The target was a bacterial ATPase from Pseudomonadota: MKRYIITGTPGCGKTSVIRALELTGASVVSEAATDLIAFRQAQGDIEPWKYPNFIDDIVRLQKHRQVDMCADYSDLHFYDRSPICTYALALYLGFEPSHNLMSEIKRIHKYDIYEKQAFFLENLGFITNTDARQISFEDSLKFEQIHREAYAKFGYECVVIPAKPIDERAEIILRNISE

The starting design was a 64-residue minibinder: MLKEKLTKDMTIDELIEFLKRLKKELKKEGFSKAQIREIKKEALKILVGEDSDSVLKYYKRYKV

In silico complex, binder last:
């Protein structure tokens, strides 16, 4: 079993590419941050990202999902973002990385949880509207910079997937991991 | 089946345990991995404080 990170900025078409990978027989894990935001907004916490506990909650859900996938026997697992993305998000929001976040980053490195090739979907040049996204296009470019620097900091290679049709992007990813 | 509901006061740990049980129950009922993933996302969006009937309503929407 190999675990690959799929990442990129808002509007990169990540959800559609991940769905295409799932249809080929891979197992996929949904983005924890998006789900946590939806959960907290349903509870009446409209802007959960304003408080540092938001980051720790993401880390808790991310770890749970990764550990839960150990029972999935598929040869390929694709993760919609990662604890490295959560580190970038913490910096973007102006929070210092918490003990819990750093402990999870240490855990994923210690056990080689994720493959060191992270697939970064190239920006499509616009933002799609989603309930989970609360940033402008200019802010999305700033987050992209912090995001890519975080992956490099922790020893990941971002393999840039060019802006192409969804099926072509999924094929490029699969070719890169089948070498 | 779904005997618990999402609540306004649910902690992240309680949410994690709820999602684990929901996944286990849906697998036993023959839902696909993709269906389970979507049902869990809808359960997160359901209004907090409703009983299990609201979650079950979304569950039945995906069962044909």

The site was largely helical. One part carried the target's Asp35, Phe39, Arg40, Ala42 and Gln43, and another carried Asp57, Arg60, Leu61, His64 and Asp68, with Glu22, Ser27 and Asp72 also involved. All the structures and binding changes described here came from a computational model, not from experiment. Each mutant was compared with the parent, the best design up to that point.

The first mutant changed the binder's isoleucine 16 to phenylalanine and leucine 19 to valine, and predicted binding was reduced. In the parent's first helix, Ile16 lay against the target's Arg60, Leu61 and His64, while Leu19 only grazed Leu61. The model could not place the mutant reliably, so its contacts offered no explanation, and neither change could be singled out.

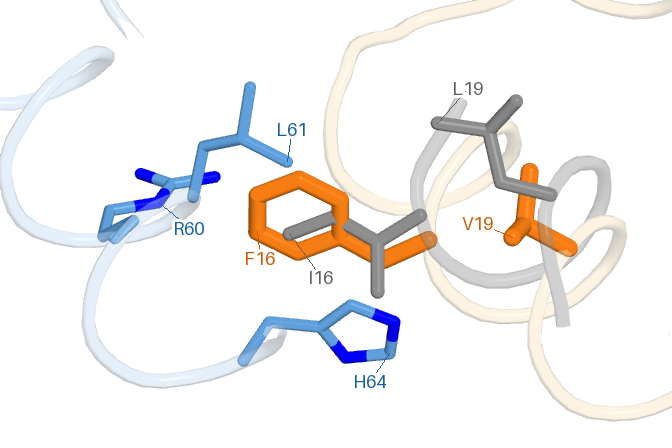
Isoleucine 16 to phenylalanine and leucine 19 to valine near the target's Arg60, Leu61 and His64, with old side chains gray, new ones orange and target residues blue. In every panel, a dashed line is a polar contact in that particular model; the text goes by what most predictions agree on, which may be fewer bonds.

Changing methionine 10 to serine greatly improved predicted binding. In the loop before the first helix, Met10 had rested on the target's Phe39 and made a backbone hydrogen bond to Arg40. Ser10 gave up the Phe39 contact, but its backbone bonded to both Arg40 and Gln43. The smaller side chain may have let the loop settle into a better position for hydrogen bonding. This mutant became the parent.

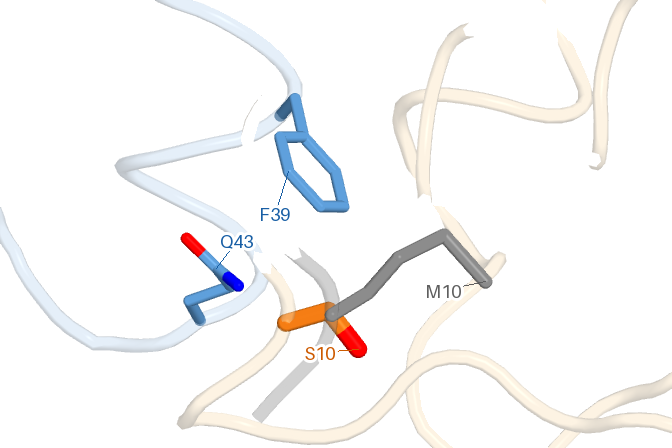
Methionine 10 to serine, with the target's Phe39 and Gln43.

Lysine 40 to glutamate, in the second helix, was combined with valine 55 to isoleucine, in the third, and the pair scored above the parent. Neither position touched the target consistently before or after, so contacts did not explain the gain or show which change mattered. Both were carried forward.

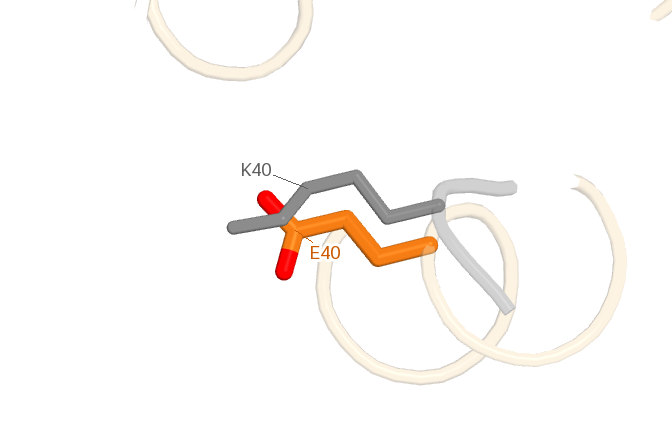
Lysine 40 to glutamate, with no target residue close enough to draw.

Isoleucine 12 to histidine was computed to be strongly unfavorable. From the first helix, Ile12 had packed against the target's Asp57 and Arg60. His12 retained those contacts and added a hydrogen bond to the Asp57 backbone, but the binder's Ile16 lost touch with Arg60. A flat, polar ring probably fitted this spot less well than a branched hydrocarbon, and the new bond did not compensate.

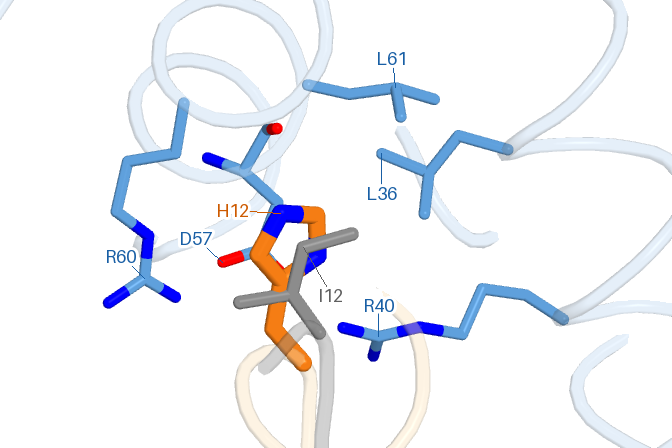
Isoleucine 12 to histidine, with the target's Leu36, Arg40, Asp57, Arg60 and Leu61.

With aspartate 9 changed to tyrosine, predicted binding was essentially unchanged. Both residues merely brushed the target's Gln43, suggesting that the aromatic ring found little to grip from this loop position. The parent kept Asp9.

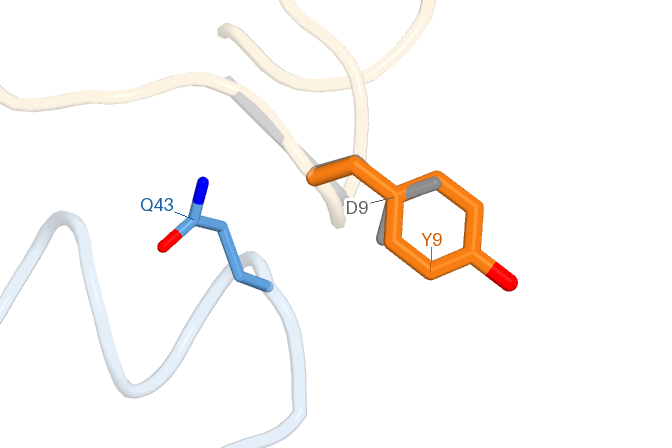
Aspartate 9 to tyrosine, with the target's Gln43.

The mutant with aspartate 13 changed to arginine scored far below the parent. Asp13, in the first helix, had formed a salt bridge with the target's Arg60. Arg13 made no lasting contact, and the binder shifted on the target. Removing the charge partner of Arg60 was the likely cause, perhaps compounded by bringing another positive charge near it.

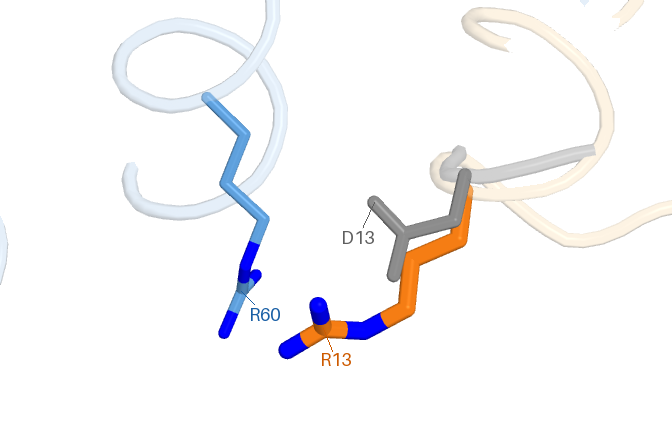
Aspartate 13 to arginine, with the target's Arg60.

Together, isoleucine 12 to glycine and leucine 15 to phenylalanine sharply reduced predicted binding. Gly12 lost the packing against the target's Asp57 and Arg60, making only glancing contact with Arg40 and Asp57. Also in the first helix, Phe15 reached Asp35 and Leu36 as well as the Phe39 that Leu15 had touched, and the binder's Leu44 gained contact with Ala38. Glycine leaves a gap and tends to destabilize helices, which may have outweighed the added packing, although Phe15 was never tested alone.

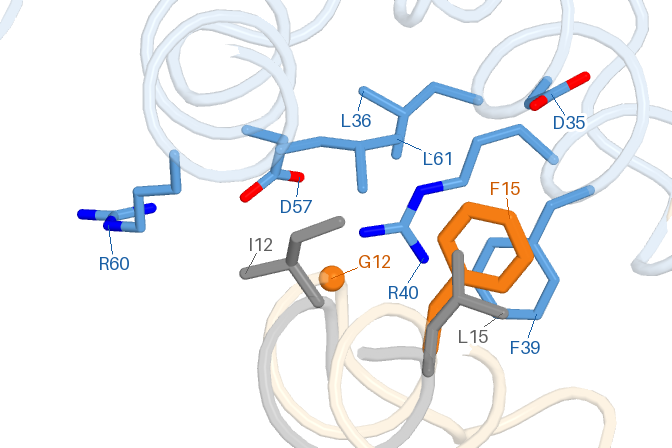
Isoleucine 12 to glycine and leucine 15 to phenylalanine, with target residues including Leu36, Phe39, Asp57 and Arg60.

Lysine 41 to arginine left predicted binding about where it was. In the second helix, Lys41 had scarcely reached the target's Ser30 and Asp35, whereas Arg41 lay against Ser30 and formed a salt bridge with Asp35. Such a bridge can cost as much in lost hydration and flexibility as it returns, which may have happened here. The change was not kept.

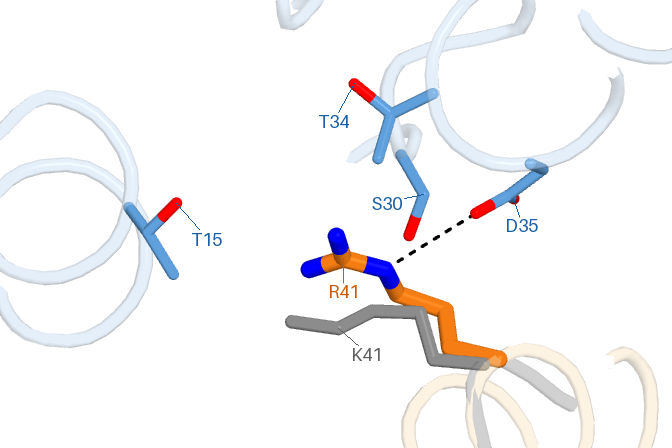
Lysine 41 to arginine, with the target's Thr15, Ser30, Thr34 and Asp35.

A mutant combining leucine 6 to glutamate with lysine 33 to isoleucine scored below the parent. Leu6, in the opening loop, had leaned on the target's Phe39, while Glu6 made no stable contact. Lys33, in the second helix, had hydrogen-bonded to Ser27 and Ser74 and paired with Asp72, but Ile33 only skimmed Met69 and Asp72. The binder's Ser10 and Val48 also lost their contacts with Gln43. Either mismatch, a charge beside an aromatic ring or a hydrocarbon among polar groups, could have been responsible.

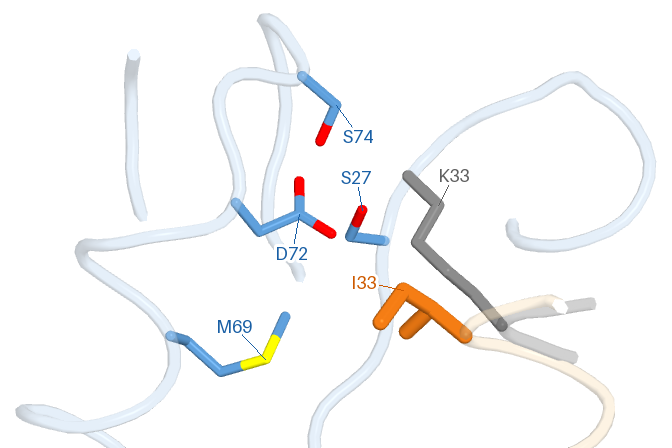
Lysine 33 to isoleucine, with the target's Ser27, Met69, Asp72 and Ser74.

Changing lysine 23 to arginine was computed to be roughly neutral. Either side chain reached from the first helix to form a salt bridge with the target's Asp68, so the two positive residues appeared interchangeable. Lys23 stayed.

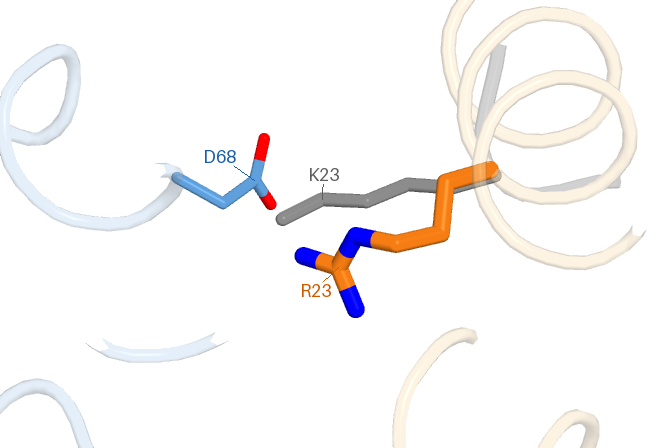
Lysine 23 to arginine, with the target's Asp68.

Isoleucine 12 to threonine, paired with leucine 44 to glutamate, was computed to be highly unfavorable. Thr12 hydrogen-bonded to the target's Arg40 and Asp57 and still packed against Asp57, but no longer against Arg60. In the second helix, Leu44 had contacted Asp35 and Phe39. Glu44 gained a salt bridge to Arg65, yet left Phe39 and put its negative charge beside Asp35. The effects could not be separated, but as with His12, new polar bonds seemed a poor exchange for hydrophobic fit.

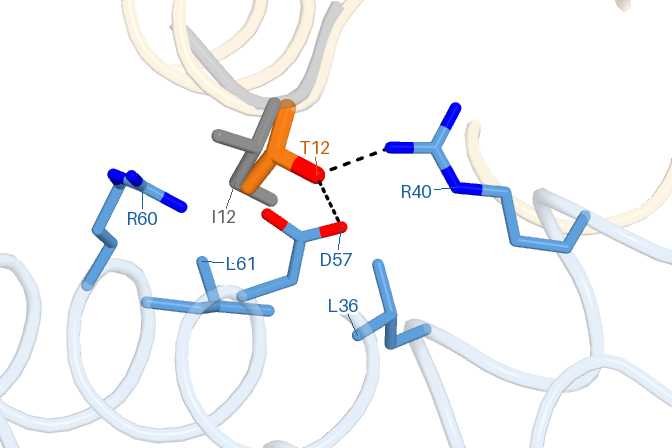
Isoleucine 12 to threonine, with the target's Leu36, Arg40, Asp57, Arg60 and Leu61.

Lysine 8 to alanine made no appreciable difference to predicted binding. This loop residue touched the target's Gln43 only lightly in both parent and mutant, suggesting that the long, charged side chain contributed little. The parent was retained.

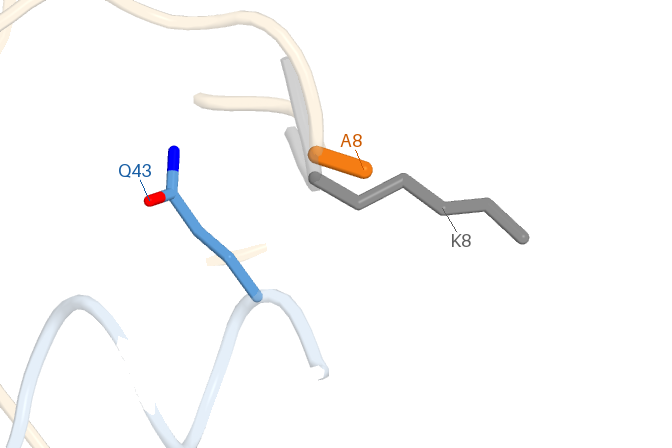
Lysine 8 to alanine, with the target's Gln43.

When aspartate 13 to tryptophan accompanied isoleucine 16 to phenylalanine, predicted binding was reduced. Trp13 lay against the target's Arg60 in place of the salt bridge, and Phe16 touched Arg60, Leu61 and His64 as Ile16 had. Elsewhere, the binder's Leu47 gained contact with Phe39, but Leu6 lost it, Ser10 lost its bond to Arg40, and Ile12 parted from Arg60. The missing salt bridge may again have mattered, or the bulky rings may have disturbed the neighboring fit.

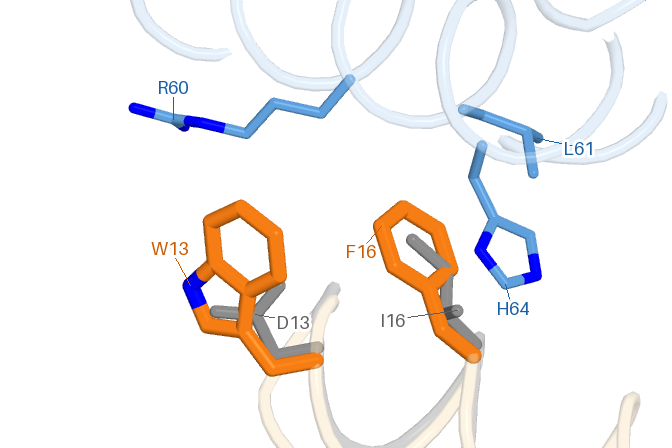
Aspartate 13 to tryptophan and isoleucine 16 to phenylalanine, with the target's Arg60, Leu61 and His64.

Serine 52 to isoleucine improved predicted binding. Neither residue made persistent contact with the target from this position in the third helix, so any benefit was presumably indirect, perhaps through the binder's own fold. This mutant became the parent.

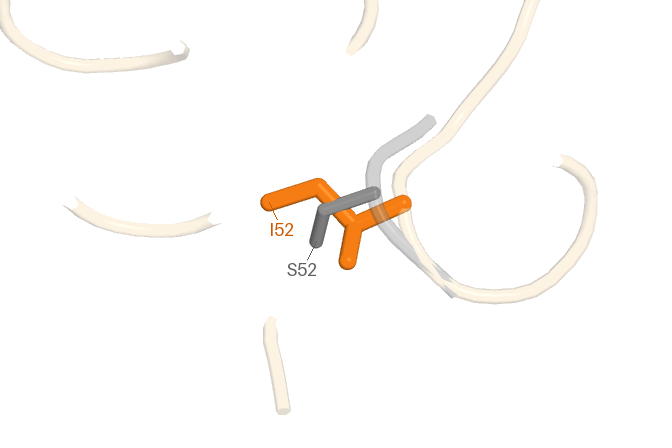
Serine 52 to isoleucine, with no target residue close enough to draw.

The mutant with lysine 45 changed to tyrosine scored about level with the parent. Lys45, in the second helix, had grazed the target's Ala38 and Ala42, and Tyr45 settled against Ala38. So small a side chain probably offered the ring little surface to bury, and the change was dropped.

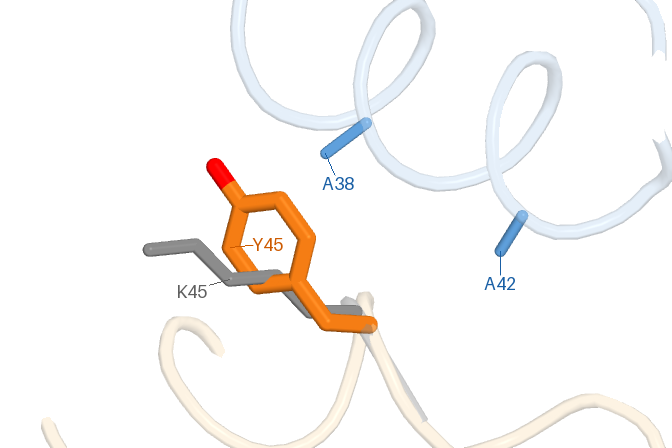
Lysine 45 to tyrosine, with the target's Ala38 and Ala42.

The best design overall carried methionine 10 to serine, lysine 40 to glutamate, valine 55 to isoleucine and serine 52 to isoleucine. It scored far above the starting design, and its interface was predicted with confidence: MLKEKLTKDSTIDELIEFLKRLKKELKKEGFSKAQIREIEKEALKILVGEDIDSILKYYKRYKV

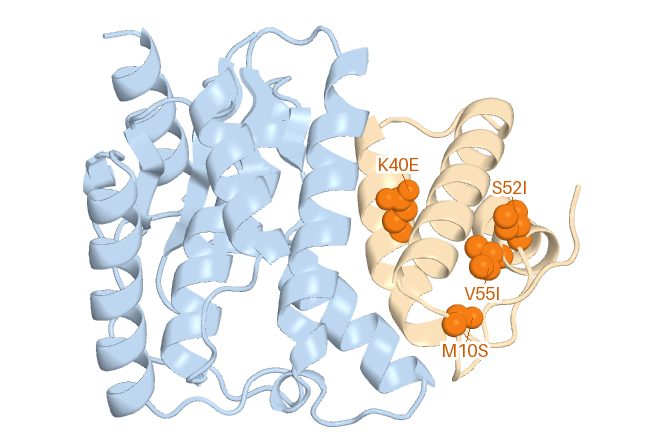
The final complex, with the target pale blue, the binder pale orange and the side chains that differ from the start as orange spheres.

For this target, the predictions favored a small residue, serine, at binder position 10, in a loop whose backbone bonded to the target's Arg40 and Gln43. They favored branched hydrophobic side chains at positions 12 and 16 against the Asp57 to His64 stretch, and an acid at 13 facing Arg60. The binder's Leu6, Leu15, Leu47 and Val48 covered the target's Phe39, with Leu44 nearby. Positive residues at 23, 33 and 37 met the target's Asp68, Asp72 and Glu22, although position 37 was never varied and 6, 15, 16, 33 and 44 were changed only in pairs.

The clearest changes to avoid were histidine at 12 and arginine at 13. With less certainty, the predictions also argued against shrinking position 12, enlarging 16, placing acids at 6 or 44, or removing the charge at 33. Added contacts at 41 and 45 brought no computed gain, whereas changes away from the interface, Ile52 and the pairing of Glu40 with Ile55, were computed to be favorable.